Reading a nanobody interface with toluene monooxygenase, one mutant at a time

The starting design is a 116-residue nanobody modelled against toluene monooxygenase from a Rhodocyclaceae bacterium, possibly just one domain of the enzyme. It sits with CDR2 against an acidic helix and a neighbouring strand. However plausible they look, all structures and binding effects here are computed, not measured.

Target: MSAFPFISNFQGDFLLQLVVSDVNANMDEVAESAAYHSVGRRVAPQPGKIVRVRKAGEADFFPRQLKVADSGLKPMDCLEFIFANPE

Starting nanobody: QVQLVESGGGLVQPRGSLRLSCAASGFDFPIYSMSWYRQAPGKEREMVSTIYALSGNINYSDSVKGRFTISRDNAKNTVYLHMNSLKPEDTAVYYCNAKDPDLDPWGQGTQVTVSS

Predicted starting complex, target first:
């Protein structure tokens, strides 16, 4: 219901994607929404990895359970999605 | 027709272990994220764990972190919940569900009872 559009810069993808999530989604759910538009398409799956989320231009990843509504993100912000080792 | 059949529940002593299974059919299982939920008598159904299909991310509720492990086998269209260090508060009917808005009916679930 409370749509949150963002620009996905997914690791390994050469296209930026407009993706719509929900302000109540946490970052794992945001990552899955972004993965839907990239993984298995232009980006190969990486078994054993997870996907972490950060705002483009920032070094630190968001905590995985942080909700969009609590993140300070604005609609149409660009987010980076990076394959990482679990833990 | 979507079908989700839970099994593997039972009566177990505290600090015991169980493995729950959820056999899925009627949809393209490998591309769907899967969750386990549970409902104790008189309480609301609550999410226990989710395994995301494409990112590979796994989420656990705080009450089960470190004790439960979700996994899936796409070749068998099955999601699992390995439950360790069981406590009386884990007593509930456990249900699986695909993260898809078209899944309205819940199956019968599988009862887990942890003796006190």
């Amino acid at each position: 219901m409370s749509a949150f559009p963002f620009i996905s810069n997914f690791q390994g993808d050469f296209l930026l994607q407009l993706v719509v999530s929900d302000v109540n989604a946490n970052m794992d759910e945001v990552a899955e929404s972004a993965a839907y538009h990239s993984v298995g398409r232009r980006v190969a799956p990486q078994p054993g990895k997870i996907v972490r989320v950060r705002k483009a231009g920032e070094a630190d990843f968001f905590p995985r359970q942080l909700k969009v509504a609590d993140s300070g993100l604005k609609p149409m912000d660009c987010l980076e999605f990076i394959f990482a080792n679990p833990e | 027709q979507v079908q989700l059949v839970e099994s593997g529940g039972g009566l177990v002593q505290p600090r015991g272990s169980l493995r729950l299974s959820c056999a899925a059919s009627g949809f393209d299982f490998p591309i769907y994220s899967m969750s386990w939920y549970r409902q104790a008598p008189g309480k609301e159904r609550e999410m226990v764990s989710t395994i995301y299909a494409l990112s590979g991310n796994i989420n656990y509720s705080d009450s089960v972190k470190g004790r439960f492990t979700i996994s899936r086998d796409n070749a068998k269209n099955t999601v699992y919940l390995h439950m360790n260090s069981l406590k009386p508060e884990d007593t509930a009917v456990y249900y699986c569900n695909a993260k898809d808005p078209d899944l309205d009916p819940w199956g019968q679930g599988t009862q887990v009872t942890v003796s006190s």

Numbering is sequential along each chain, not by an antibody scheme. The target's E32 takes hydrogen bonds from binder S33, the S55 side chain and the backbone of residues 53 to 55. Nearby, binder Y52 lies along the helix, and N57 bridges helix and strand. Each mutant is built on and compared with the best design so far, called the reference.

Y52E replaces a binder tyrosine that packs on target D28, E29 and E32 and hydrogen-bonds to E29. Predicted affinity falls far below the reference, and no reliable pose emerges. The likely cost is both losing the ring and putting a negative charge among three carboxylates.

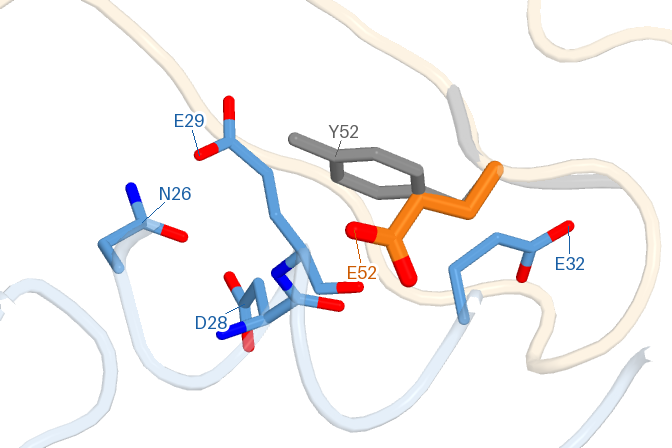
Y52E overlaid on the reference pose near target D28, E29 and E32, with the old side chain gray, the new one orange and the target blue. These views use one predicted model apiece and draw its polar contacts as dashes; only those that persist from model to model count as bonds in the text.

G56A adds a methyl to a CDR2 glycine that only grazes target K49 and I50. Under G56A, predicted affinity moves downward, and the placement becomes uncertain. Such faint contacts explain little, though the turn may need a backbone shape that favors glycine.

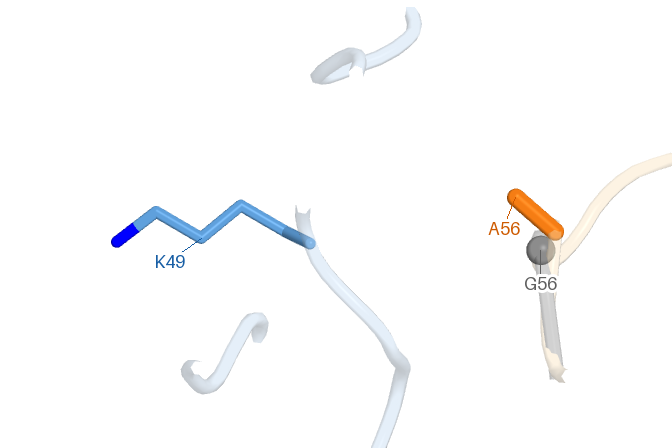
G56A beside target K49.

Y52T+S55K changes the tyrosine on the acidic helix and a serine that hydrogen-bonds to target E32 and packs on V51. This variant is predicted to bind far worse, with no dependable pose. Lysine might seem to suit an acidic surface, but it may not fit here, and the simultaneous loss of the ring prevents assigning blame.

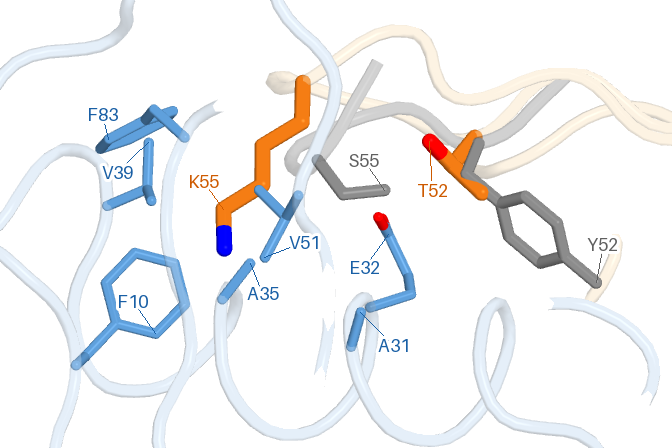
Y52T+S55K overlaid on the reference pose near target A31, E32, A35 and V51.

N57Y replaces the asparagine that hydrogen-bonds to target D28 and the V51 backbone while packing on D28 and I50. The binder's modelled hold is far weaker, and its position is unresolved. A small amide can bond to helix and strand at once, which a bulky ring probably cannot.

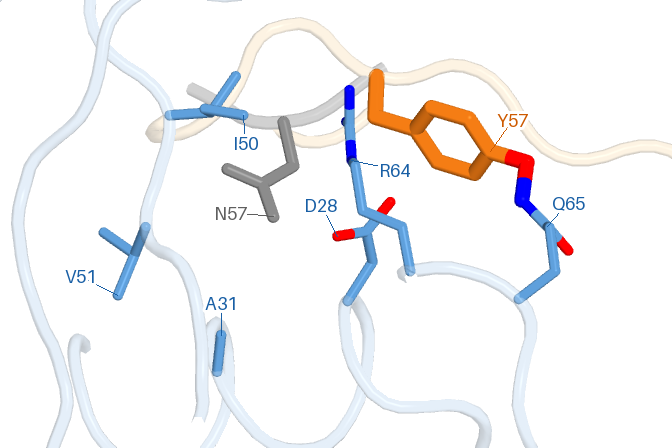
N57Y among target D28, I50 and V51.

S55Q, on its own, lengthens the serine lying between target E32 and V51. Computed affinity drops sharply against the reference, without a convincing pose. Glutamine can still donate hydrogen bonds, so size is the likelier problem.

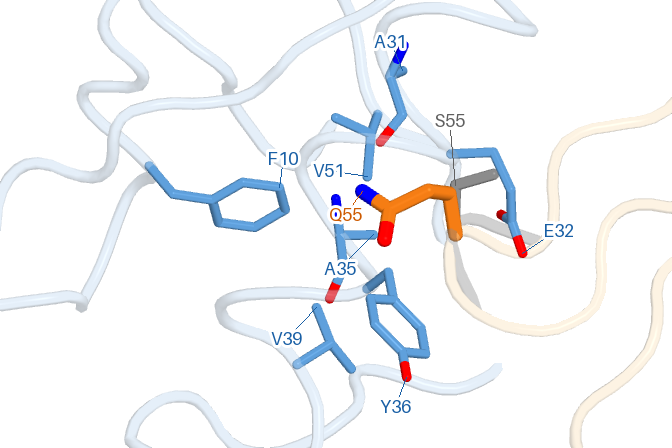
S55Q overlaid on the reference pose near target A31, E32, A35 and V51.

S33R+Y52L replaces a CDR1 serine bonded to target E32, along with the tyrosine on the helix. Predicted affinity moves steeply downward, and the complex is poorly defined. Arginine could crowd the bonds around E32, or leucine could cover the helix badly; the pair does not separate these.

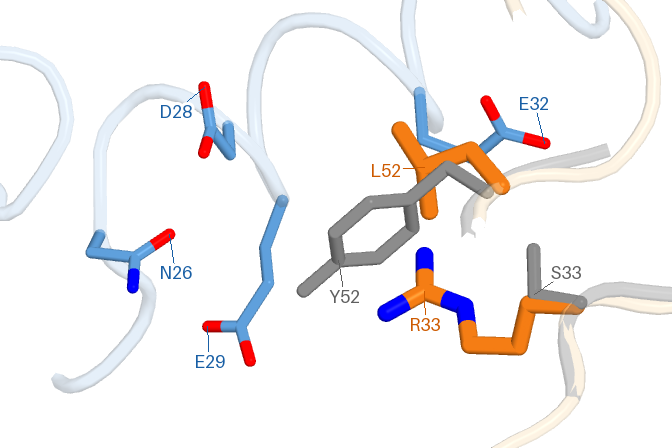
S33R+Y52L overlaid on the reference pose near target D28, E29 and E32.

A53S adds a hydroxyl to a binder residue that contacts target E32 through its backbone. The variant is expected to bind far worse and has no trustworthy pose. The contacts do not explain this, since serine has the same backbone, though a polar side chain might unsettle the loop.

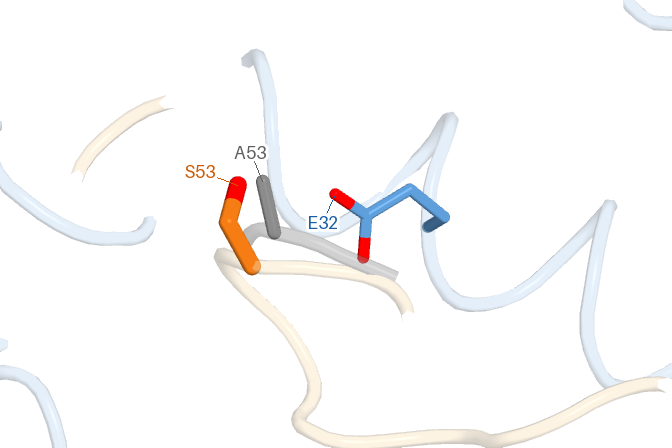
A53S beside target E32.

S55D puts an acid in place of the serine whose hydroxyl bonds to target E32. The predicted hold is much weaker, with no clear placement. Aspartate is larger than serine, and it probably repels the glutamate that serine bonded to.

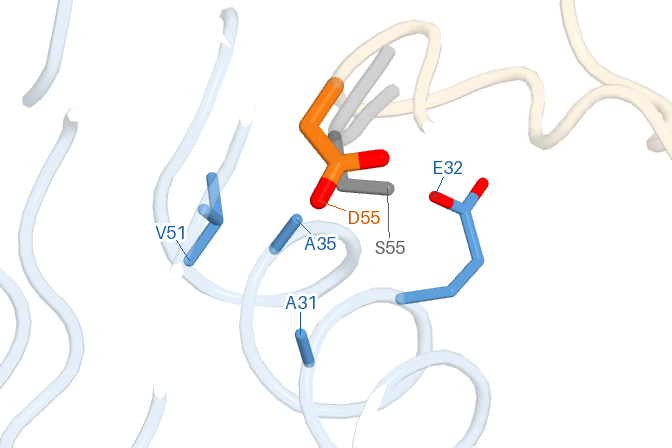
S55D overlaid on the reference pose near target E32 and V51.

Y52W+S55D enlarges the ring on target D28, E29 and E32 and again replaces the serine next to E32. Predicted affinity is far below the reference, and the pose is unreliable. S55D does that much alone, so we learn little about tryptophan beyond its failure to compensate.

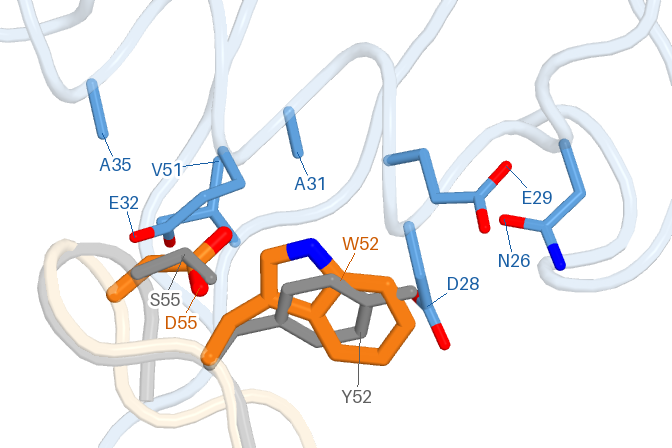
Y52W+S55D overlaid on the reference pose near target D28, E29, E32 and V51.

S33R+Y52F replaces the serine bonded to target E32 and removes the tyrosine hydroxyl near E29. Computed affinity moves downward, again without a settled pose. The loss is smaller than with S33R+Y52L, which suggests that an aromatic ring suits position 52 better than leucine does.

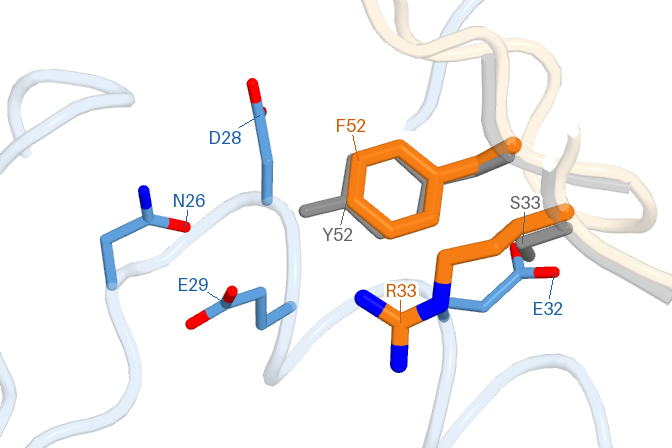
S33R+Y52F near target D28, E29 and E32.

L54W enlarges a CDR2 leucine that packs on target E32, A35 and Y36 and bonds to E32 through its backbone. This variant is predicted to bind better and becomes the reference. Tryptophan keeps the same partners and the backbone bond, so the gain probably comes from its broad ring covering this less polar stretch of helix more fully.

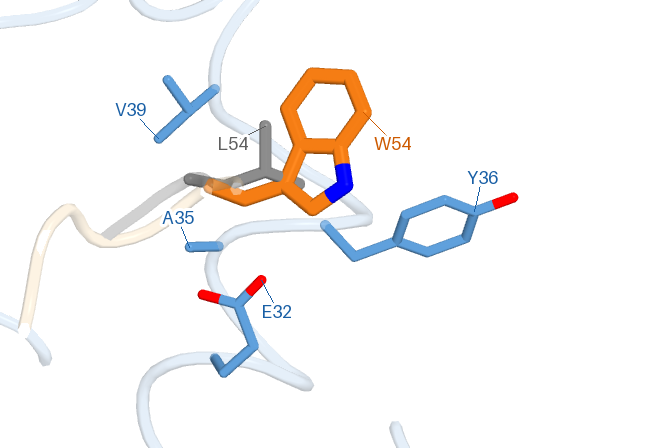
L54W against target E32, A35, Y36 and V39.

N59Q+K99H changes an asparagine bonded to target Q65 and a CDR3 lysine at the fringe of E29. The modelled hold is far weaker, and no credible pose remains. The longer amide may miss Q65, or losing a positive charge near the acidic helix may hurt; neither is tested alone.

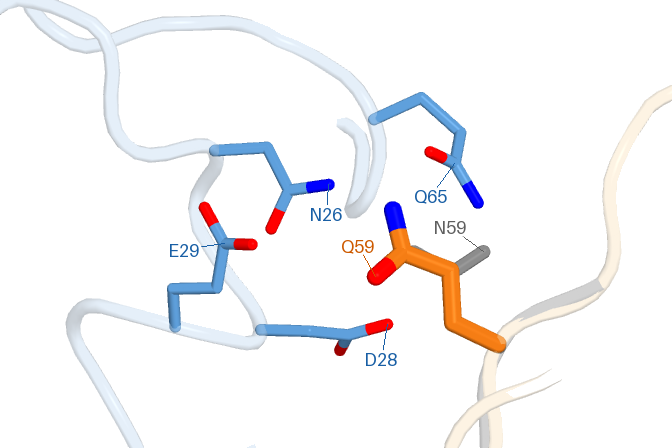
N59Q from the N59Q+K99H mutant, overlaid on the reference pose near target D28, E29 and Q65.

A53I+P101F replaces the alanine whose backbone bonds to target E32 and a CDR3 proline with no consistent target contact. Predicted affinity rises above the reference, and both replacements are carried forward. I53 keeps the backbone bond, while F101 makes no lasting contact in this model. Binder P30 now packs on target Y36 and binder Y32 on target E32, while binder S33 loses its bond to E32. The loops seem to settle differently, but neither replacement can take the credit alone.

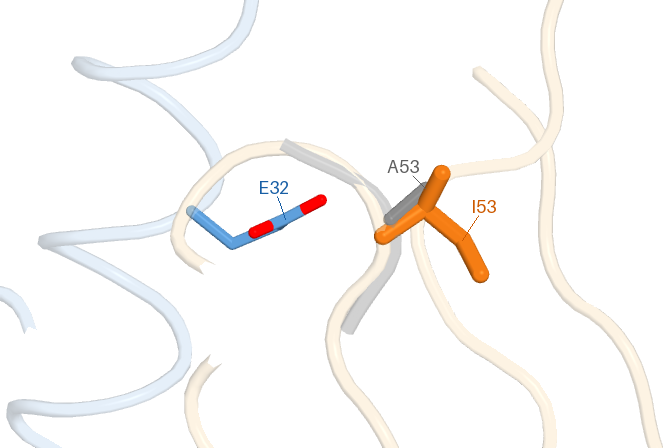
A53I from the A53I+P101F mutant, beside target E32.

Y52H shrinks a ring that, in this reference, packs on target D28, E29 and E32 without the earlier hydrogen bond. Predicted affinity moves downward. Histidine still packs on D28 and E32 but loses E29, suggesting that the reach of the ring matters.

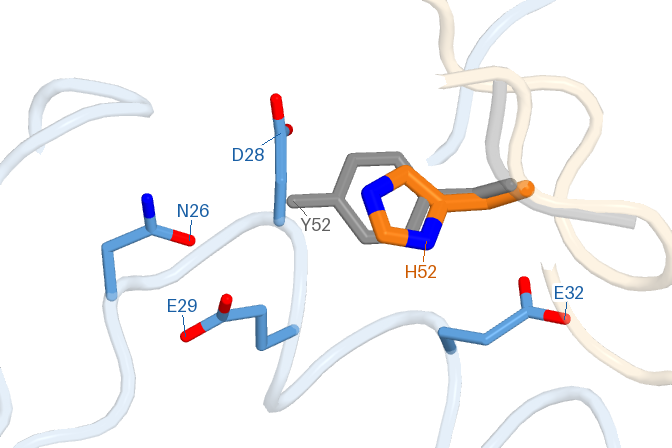
Y52H against target D28, E29 and E32.

S55A removes the hydroxyl bonded to target E32 from the serine that packs on V51. The variant is predicted to bind about as well, so the reference keeps S55. Alanine retains the backbone bond and packs on target A31 and V51. Binder Y32 also gains hydrogen bonds to the backbone of target E29 and S33, and packs on the latter. These may offset the lost bond, but alongside S55Q and S55D, the result suggests that smallness matters more than the hydroxyl.

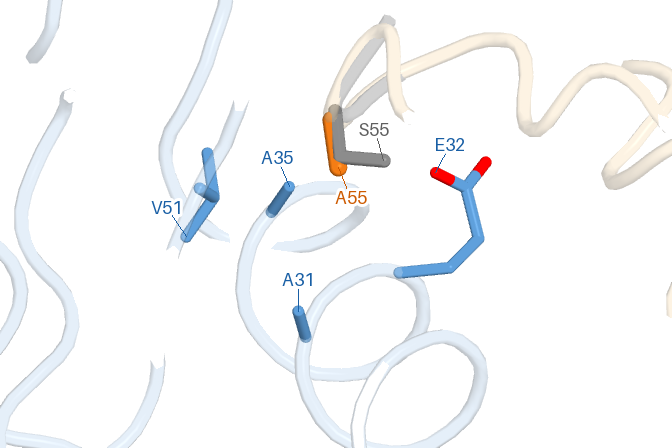
S55A among target A31, E32, A35 and V51.

Y32L replaces the binder's CDR1 tyrosine that packs on target E32 and Y36. The computed hold is stronger, making this the reference. Leucine keeps both partners, binder K99 gains a salt bridge with target E29, and binder N59 loses its bond to Q65. The smaller side chain may allow a shift that brings the opposite charges together.

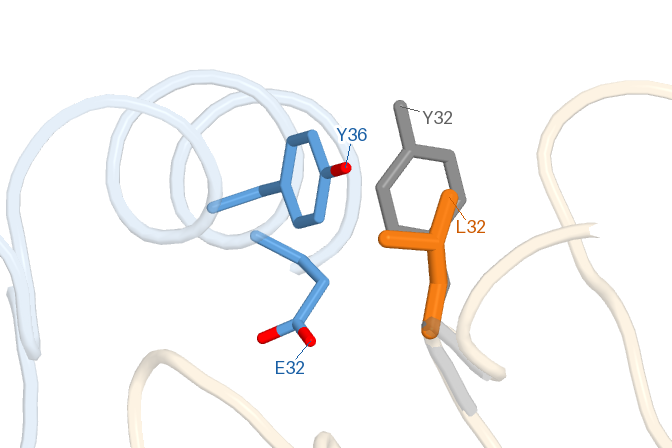
Binder Y32L against target E32 and Y36.

W54L restores the original leucine in place of the tryptophan on target E32, A35 and Y36. Predicted affinity falls far below the reference. The nanobody adopts a different pose, with L54 on target F62 and P63. Leucine sat on the helix in the starting design, so the altered loops may have come to depend on tryptophan as an anchor.

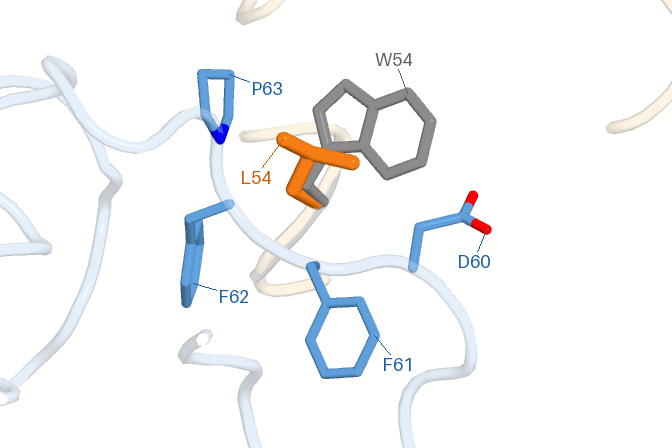
W54L near target F62 and P63, with the reference binder overlaid on the new pose.

Y52N+F101L replaces the tyrosine on target D28, E29 and E32 and the phenylalanine, which in this reference packs on Y36. Predicted affinity moves far downward, leaving no well-supported pose. Losing aromatic packing at both ends of the helical patch is a plausible cause, though each share is unknown.

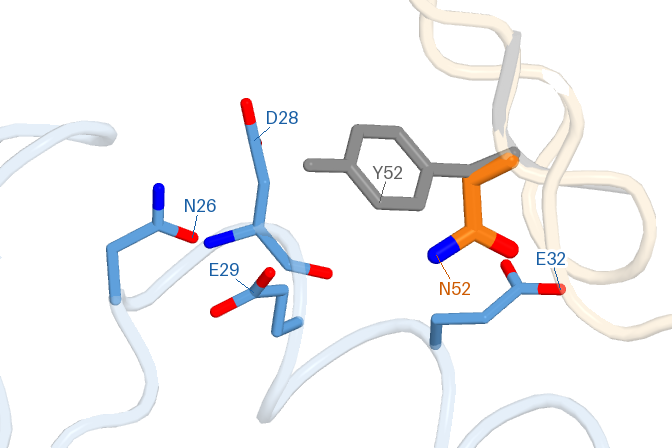
Y52N from the Y52N+F101L mutant, overlaid on the reference pose near target D28, E29 and E32.

The best design overall is Y32L+A53I+L54W+P101F. It is predicted to bind far better than the starting design, and its modelled interface is well defined.

Final nanobody: QVQLVESGGGLVQPRGSLRLSCAASGFDFPILSMSWYRQAPGKEREMVSTIYIWSGNINYSDSVKGRFTISRDNAKNTVYLHMNSLKPEDTAVYYCNAKDFDLDPWGQGTQVTVSS

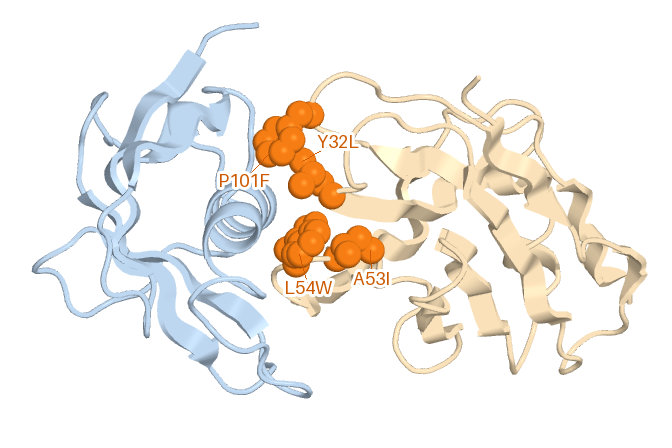
The whole final complex, with the target pale blue, the binder pale orange and side chains that differ from the start as orange spheres.

For this target, the predictions favor a CDR2 loop whose backbone at positions 53 to 55 hydrogen-bonds to target E32. Position 55 should stay small, serine or alanine, with glycine at 56. Tyrosine at 52 covers the acidic face of the helix, asparagine at 57 links target D28 to the V51 backbone, and the binder's I58 backbone bonds to target R64.

Around target Y36, they favor hydrophobic packing: tryptophan at 54 and leucine at 32, with P30 and F101 alongside. I53 and F101 are supported only as a pair. Lysine at 99 supplies a salt bridge to target E29, whereas the hydrogen bonds from binder S33 and N59 appear dispensable.

They disfavor acids at 52 or 55, a smaller ring at 52, serine at 53, a return to leucine at 54, and added bulk at 55 to 57. Positive charge is no automatic gain on this acidic surface either: every mutant introducing it at 33 or 55 has lower predicted affinity, though always alongside a replacement of Y52.